Q: The target is a DUF6457 domain-containing protein from Actinomycetes. Its site is mostly helical and rich in aliphatic and aromatic side chains, with a few charged ones among them. How does a binder cover so much oily surface while accommodating those charges?

The target sequence is: MTDQPDEPANDLQAWSDEVCRELGIAPDYDLGEILDAARDVAHAVARPAAPLTAFLVGYAAATAGGTGGDVSDALRRVRDLASRRP

The starting minibinder, 72 residues long, is: QDDEDDDDEELFEVVIALLLIGLGIAVAAGDDKAKKKIKKLLKEAIRKLKKNGDDDQADVVQKILNFVFGNQ

The predicted pose of the binder on its target:
């Protein structure tokens, strides 16, 4: 029962830590929120919209202050926008 | 009964999203070193997307790279 890595979340956190270390940023974000936002956008718009939106979220968060709270706020706004599509 | 195969696809989607969030941050901060590091990783992601038949997603990622690194 233990021949596979415990779960995808562990791999994601290790990758996230490595990326943040390389970029010199604080990992104040929640990976689950990122995944949920990507799914919402892909479902509401189209699968290719998810990568575009992720880029815009990063840009917006950095101009707002660059904290994990800014990333979470941007993700929350994008999810709200997706949920309001006709 | 639930299907567990979705976890592998979700991992790949999250990796791409994290890279693109990071690229947006690097562009906004003017960090050319980080932009170049992320570019290399996104090129590999484009190759995997094309191998998986996700050409539409690969095209969007490539267009983002062209936008960021166009005349520079």
């Amino acid at each position: 029962m233990t021949d596979q890595p415990d779960e995808p979340a562990n791999d994601l956190q290790a990758w996230s830590d490595e990326v943040c270390r390389e970029l010199g940023i604080a990992p104040d974000y929640d990976l689950g929120e990122i995944l949920d936002a990507a799914r919402d956008v892909a479902h509401a718009v189209a699968r290719p919209a998810a990568p575009l939106t992720a880029f815009l979220v990063g840009y917006a968060a950095a101009t707002a202050g660059g904290t994990g709270g800014d990333v979470s706020d941007a993700l929350r706004r994008v999810r709200d926008l997706a949920s309001r599509r006709p | 009964q639930d299907d567990e195969d979705d976890d592998d696809e979700e991992l790949f989607e999250v990796v791409i999203a994290l890279l693109l969030i990071g690229l947006g941050i690097a562009v906004a901060a003017g960090d050319d070193k980080a932009k170049k590091k992320i570019k290399k990783l996104l090129k590999e992601a484009i190759r995997k997307l094309k191998k998986n038949g996700d050409d539409d997603q690969a095209d969007v990622v490539q267009k983002i790279l062209n936008f960021v690194f166009g005349n520079q």

A: Substitutions in the binder let us examine that. Each variant is compared with the parent sequence, meaning the best design so far. All structures and binding changes here are computed predictions, not measurements.

Q: What does p.Gly22Leu do in the binder's first helix?

A: It is predicted to be beneficial and enters the parent sequence. Glycine only grazes target Leu23, whereas leucine rests against target Ile25. Added nonpolar contact and leucine's greater helix propensity may both help.

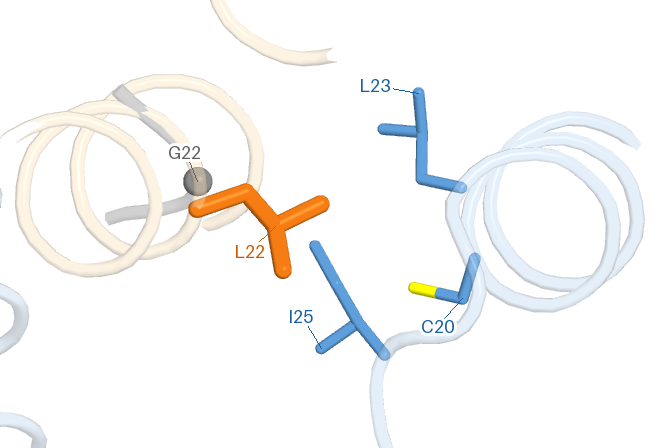
The p.Gly22Leu site, with the old residue in gray, the new one in orange, and target Cys20, Leu23 and Ile25 in blue. In every panel, a dashed line is a polar contact in that particular model; a bond that most other predictions lack is treated as absent in the text.

Q: And p.Leu20Ile, in the same helix?

A: Computed binding goes down sharply, so leucine stays. Both isomers touch target Pro51, Ala54 and Phe55, although contacts with target Arg39 and Pro48 disappear elsewhere. Isoleucine branches next to the backbone, which may fit this helical position poorly.

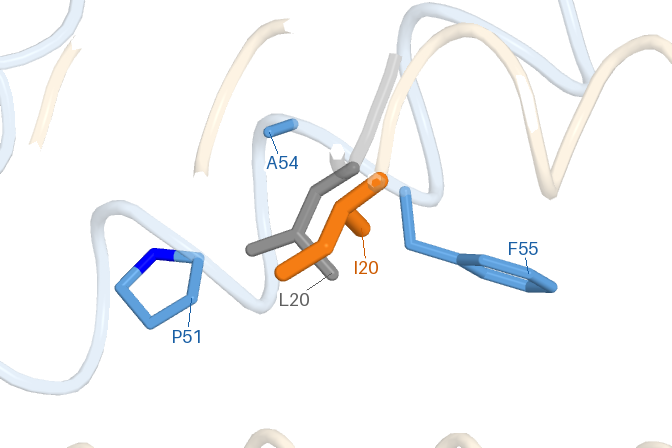
Substitution p.Leu20Ile beside target Pro51, Ala54 and Phe55.

Q: What about p.Gly24Tyr/p.Ile25Glu?

A: The pair is predicted to be strongly deleterious and is dropped. In the parent sequence, Gly24 lies close to target Phe55, Gly58 and Tyr59, while Ile25 covers target Gly58 and Ala62. The variant cannot be placed reliably on the target. Crowding by tyrosine or burial of glutamate's charge could be responsible.

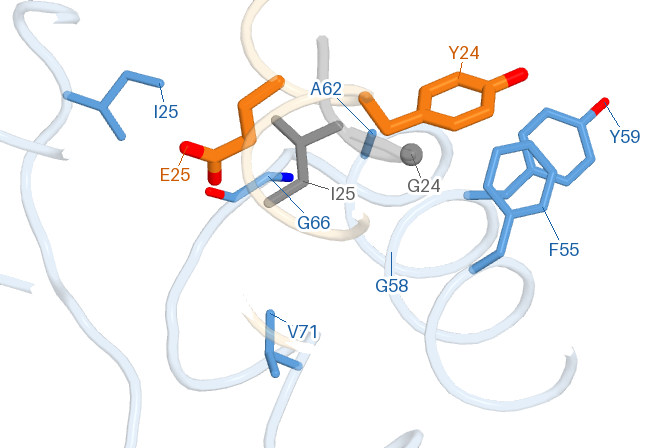
Substitutions p.Gly24Tyr/p.Ile25Glu near target Phe55, Gly58, Tyr59 and Ala62.

Q: How does p.Asp56Ala/p.Ile64Thr fare in the third helix?

A: Computed binding goes down, and neither is kept. Position 56 still meets target Pro48, and position 64 target Phe55, but binder Val27 loses that ring. A smaller, more polar threonine may suit the aromatic surface less well, though its effect is not isolated.

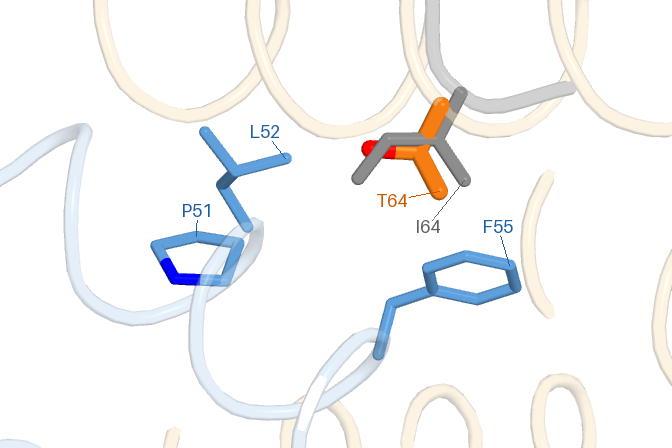
Substitution p.Ile64Thr with target Pro51, Leu52 and Phe55.

Q: What happens with p.Leu20Val?

A: It is predicted to be deleterious, so the parent sequence stands. Valine keeps target Ala54 and Phe55 but no longer reaches Pro51. Like isoleucine, it branches at the beta carbon, suggesting that this shape is unwelcome here.

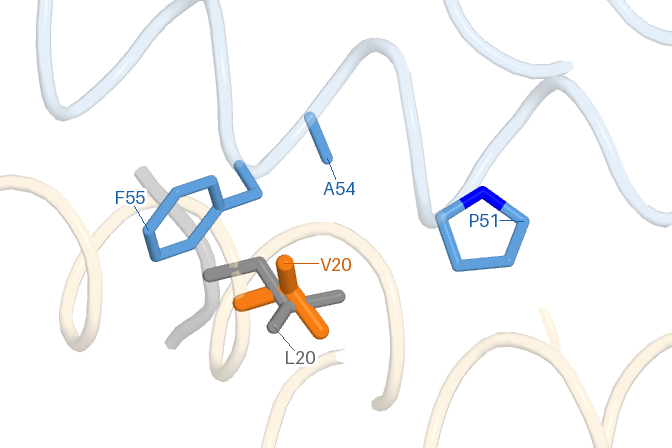
Substitution p.Leu20Val with target Pro51, Ala54 and Phe55.

Q: And p.Glu13Met, earlier in the first helix?

A: The prediction is neutral, and it is not adopted. Glutamate forms salt bridges with target Arg39 and Arg47, while methionine finds no lasting partner. Those bridges may contribute little overall, perhaps because water competes for the charges.

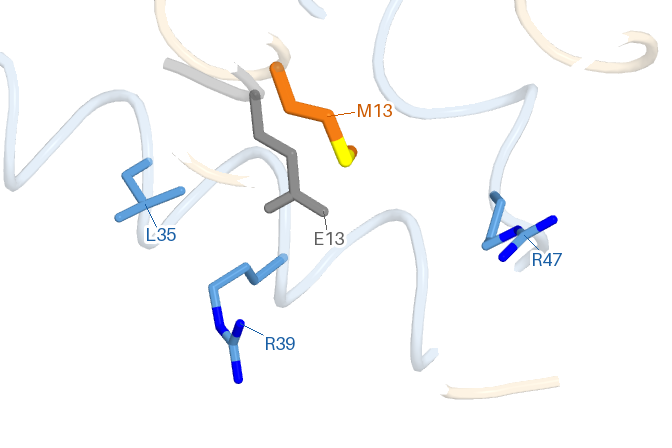
Substitution p.Glu13Met near target Leu35, Arg39 and Arg47.

Q: What comes of p.Ala17Arg/p.Val27Phe?

A: Computed binding goes down, so both first-helix substitutions are discarded. Alanine only skims target Ile34, Ala38 and Ala54; arginine presses against these and Ala50. Phenylalanine keeps valine's partners, target Phe55 and Tyr59. A charge in nonpolar surroundings or an oversized ring could outweigh the added contact.

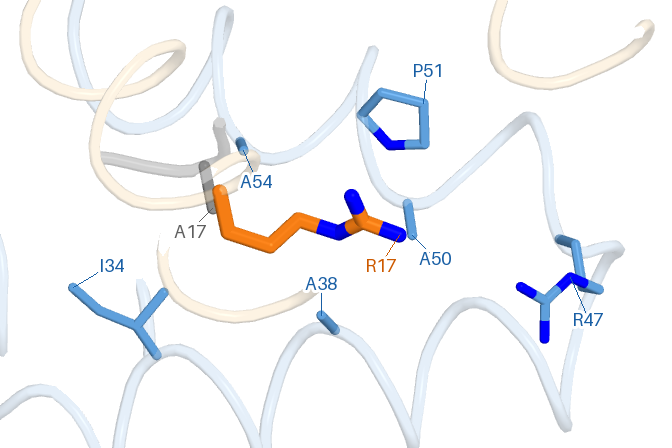
Substitution p.Ala17Arg among target Ile34, Ala38, Ala50 and Ala54.

Q: What does p.Ile21Tyr do?

A: It is predicted to be strongly deleterious, and isoleucine remains. From the first helix, Ile21 nestles among target Ile34, Ala54, Val57, Gly58 and Val71. With tyrosine there is no trustworthy bound arrangement, plausibly because the pocket cannot house a large ring bearing a hydroxyl.

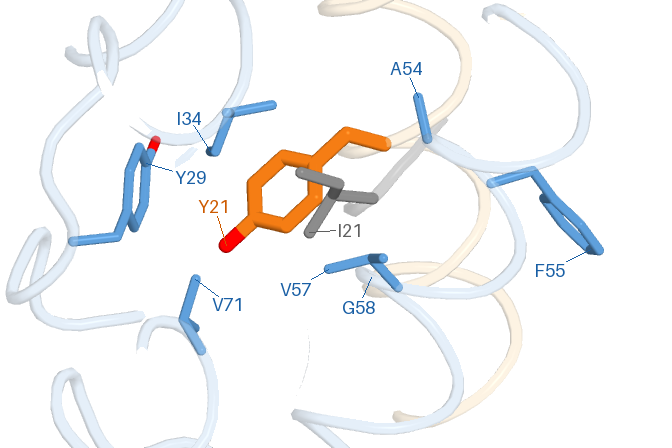
Substitution p.Ile21Tyr with target Ile34, Ala54, Val57, Gly58 and Val71.

Q: How about p.Glu13Ala/p.Val14Ala?

A: Computed binding holds about level, leaving the parent sequence as it is. Position 13 again gives up both salt bridges. Position 14 keeps target Leu35 and trades target Leu31 for Leu12, so a smaller nonpolar group seems tolerable there.

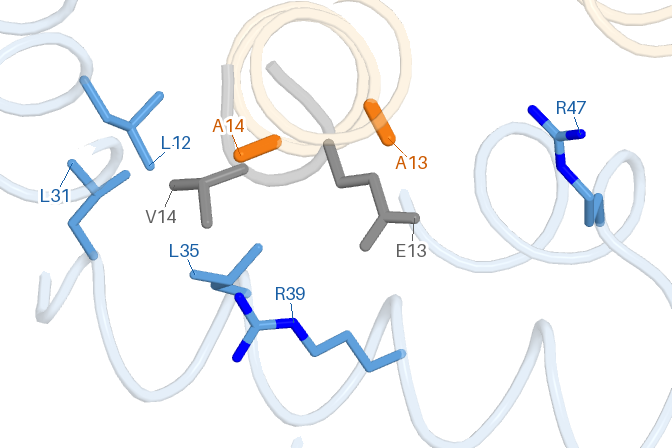
Substitutions p.Glu13Ala/p.Val14Ala near target Leu12, Leu31, Leu35, Arg39 and Arg47.

Q: And p.Leu20Met/p.Ile25Met?

A: Computed binding goes up, and both are carried forward. Met20 retains target Pro51, Ala54 and Phe55. Met25 keeps target Gly58 and Ala62 and extends to Gly66 and Val71. Flexible, unbranched chains may follow this surface better, but neither substitution can be credited alone.

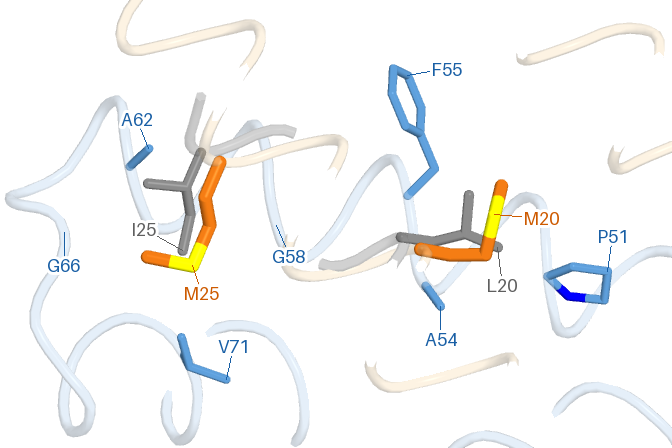
Substitutions p.Leu20Met/p.Ile25Met with target Pro51, Phe55, Gly58, Ala62, Gly66 and Val71.

Q: What is the effect of p.Ala28Val/p.Asp31Asn?

A: It is predicted to be neutral, and neither is retained. Val28, in the first helix, adds target Ala62 to alanine's contact with Tyr59. In the following loop, Asn31 brushes target Leu23, where aspartate has no steady partner. These additions apparently matter little.

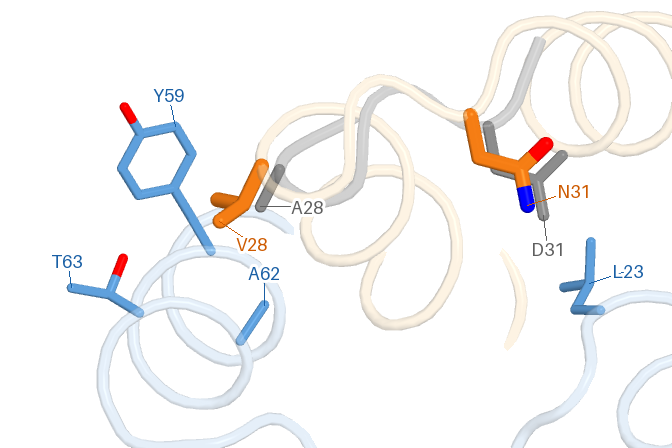
Substitutions p.Ala28Val/p.Asp31Asn beside target Leu23, Tyr59 and Ala62.

Q: What about p.Val15Gln/p.Ala34Val?

A: This variant is predicted to be beneficial and becomes the parent sequence. First-helix position 15 moves from target Leu12 to Trp15, and second-helix position 34 turns a glancing touch on target Leu23 into packing. Glutamine can lie along an aromatic ring and valine adds nonpolar bulk, so either may contribute. Binder Glu13 also switches from target Arg39 to Arg47.

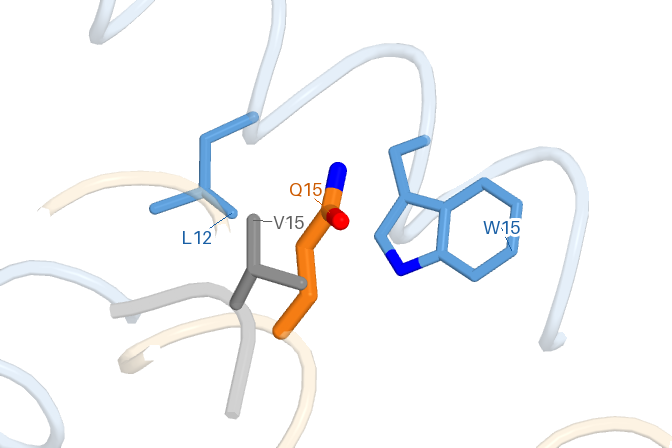
Substitution p.Val15Gln with target Leu12 and Trp15.

Q: How does p.Leu18Asp/p.Met20Ala fare?

A: Computed binding goes down, and the pair is set aside. Leu18, in the first helix, lies against target Ser16 and Tyr29; aspartate instead hydrogen-bonds to that tyrosine and touches target Ile34. Ala20 loses methionine's contact with target Pro51. Both remove nonpolar surface, a plausible cost.

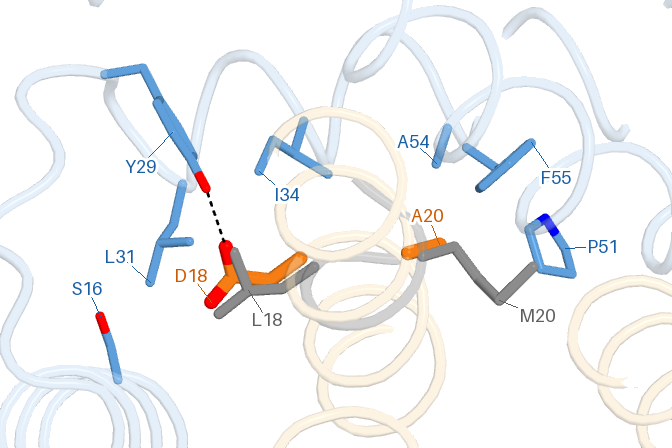
Substitutions p.Leu18Asp/p.Met20Ala near target Ser16, Tyr29, Ile34, Pro51 and Phe55.

Q: And p.Leu18Asp by itself?

A: It too is predicted to be deleterious, so Leu18 stays. The hydrogen bond to target Tyr29 forms again, but the carboxylate sits against target Leu31 and Ile34, where shedding water probably costs more than the bond repays. Since aspartate alone lowers computed binding, the role of Ala20 in the pair is unresolved.

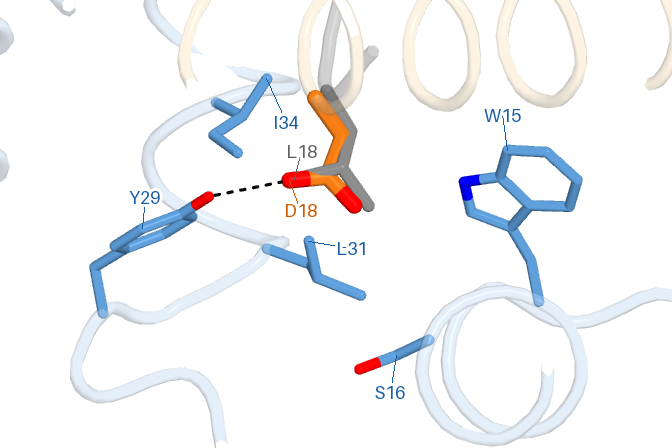
Substitution p.Leu18Asp with target Ser16, Tyr29, Leu31 and Ile34.

Q: What does p.Gln57Met do in the third helix?

A: Computed binding is essentially unchanged, and glutamine is kept. Methionine preserves contact with target Arg47 and Pro48 and adds Pro51. However, binder Asp56 loses target Pro48 and binder Val60 loses target Leu52, so gains and losses may cancel.

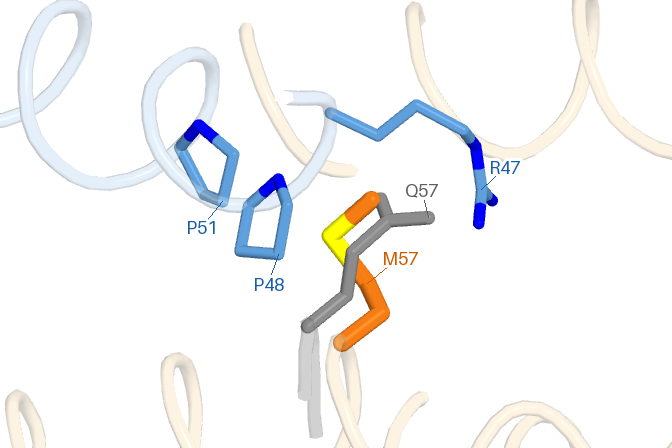
Substitution p.Gln57Met beside target Arg47, Pro48 and Pro51.

Q: What happens with p.Glu13Leu?

A: It is predicted to be neutral and is not taken up. Leucine exchanges the salt bridge to target Arg47 for contact with target Ala38. Together with methionine and alanine, it suggests that this position needs no charge.

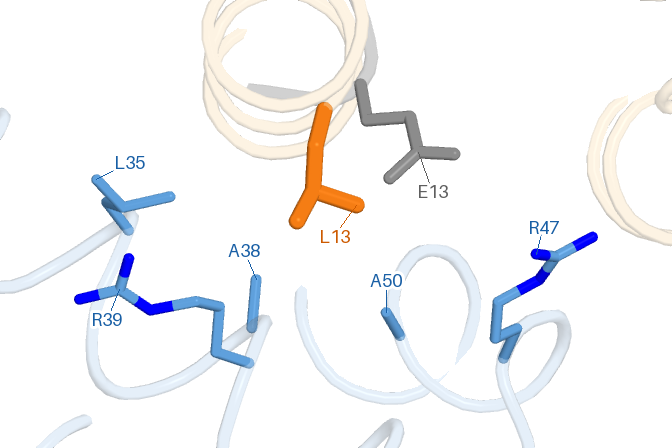
Substitution p.Glu13Leu near target Ala38, Arg39 and Arg47.

Q: And p.Glu4Asn/p.Leu19Trp, both in the first helix?

A: Computed binding goes down, so neither is kept. Position 4 makes no stable target contact either way. Leu19 just reaches target Val19, whereas tryptophan settles against target Trp15. Binder Gln15 then loses that ring, and binder Leu11 and Val14 lose target Leu12. The bulky indole may displace its neighbors, although an effect of Asn4 cannot be excluded.

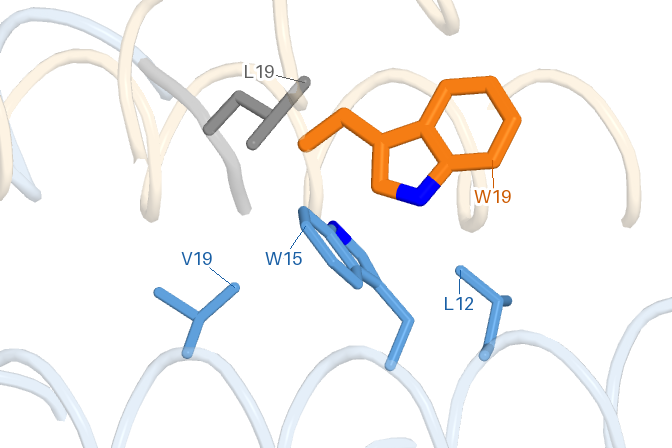
Substitution p.Leu19Trp with target Leu12, Trp15 and Val19.

Q: Which design comes out best overall?

A: The one carrying p.Val15Gln/p.Leu20Met/p.Gly22Leu/p.Ile25Met/p.Ala34Val. Its computed binding is far better than the starting design's, and its interface is modelled with confidence.

Its sequence is: QDDEDDDDEELFEVQIALLMILLGMAVAAGDDKVKKKIKKLLKEAIRKLKKNGDDDQADVVQKILNFVFGNQ

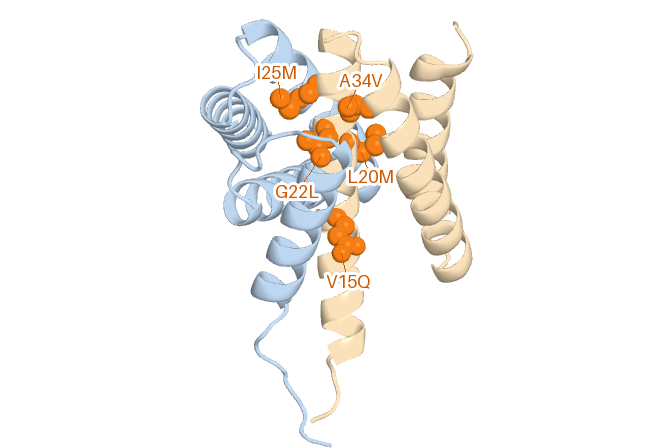
The whole final complex, with the target pale blue, the binder pale orange, and side chains that differ from the start as orange spheres.

Q: So what does this target want from a binder?

A: The predictions favor a largely nonpolar first helix, with Leu18 against target Tyr29, Ile21 in the pocket by target Ile34 and Val57, and Leu22 on target Ile25. Position 20 suits leucine or methionine over target Pro51 and Phe55. Met20 with Met25 is favored as a pair, as is Gln15 on target Trp15 with Val34 on target Leu23. From the third helix, Val60, Ile64 and Val68 extend the nonpolar cover across target Pro48, Leu52 and Phe55.

The predictions disfavor beta-branching at binder position 20, tyrosine at 21 and aspartate at 18. Paired substitutions also suggest caution with charge at 17 or 25, large rings at 19, 24 or 27, and threonine at 64. Position 13 is permissive, so well-fitted nonpolar side chains appear to matter more than its salt bridges.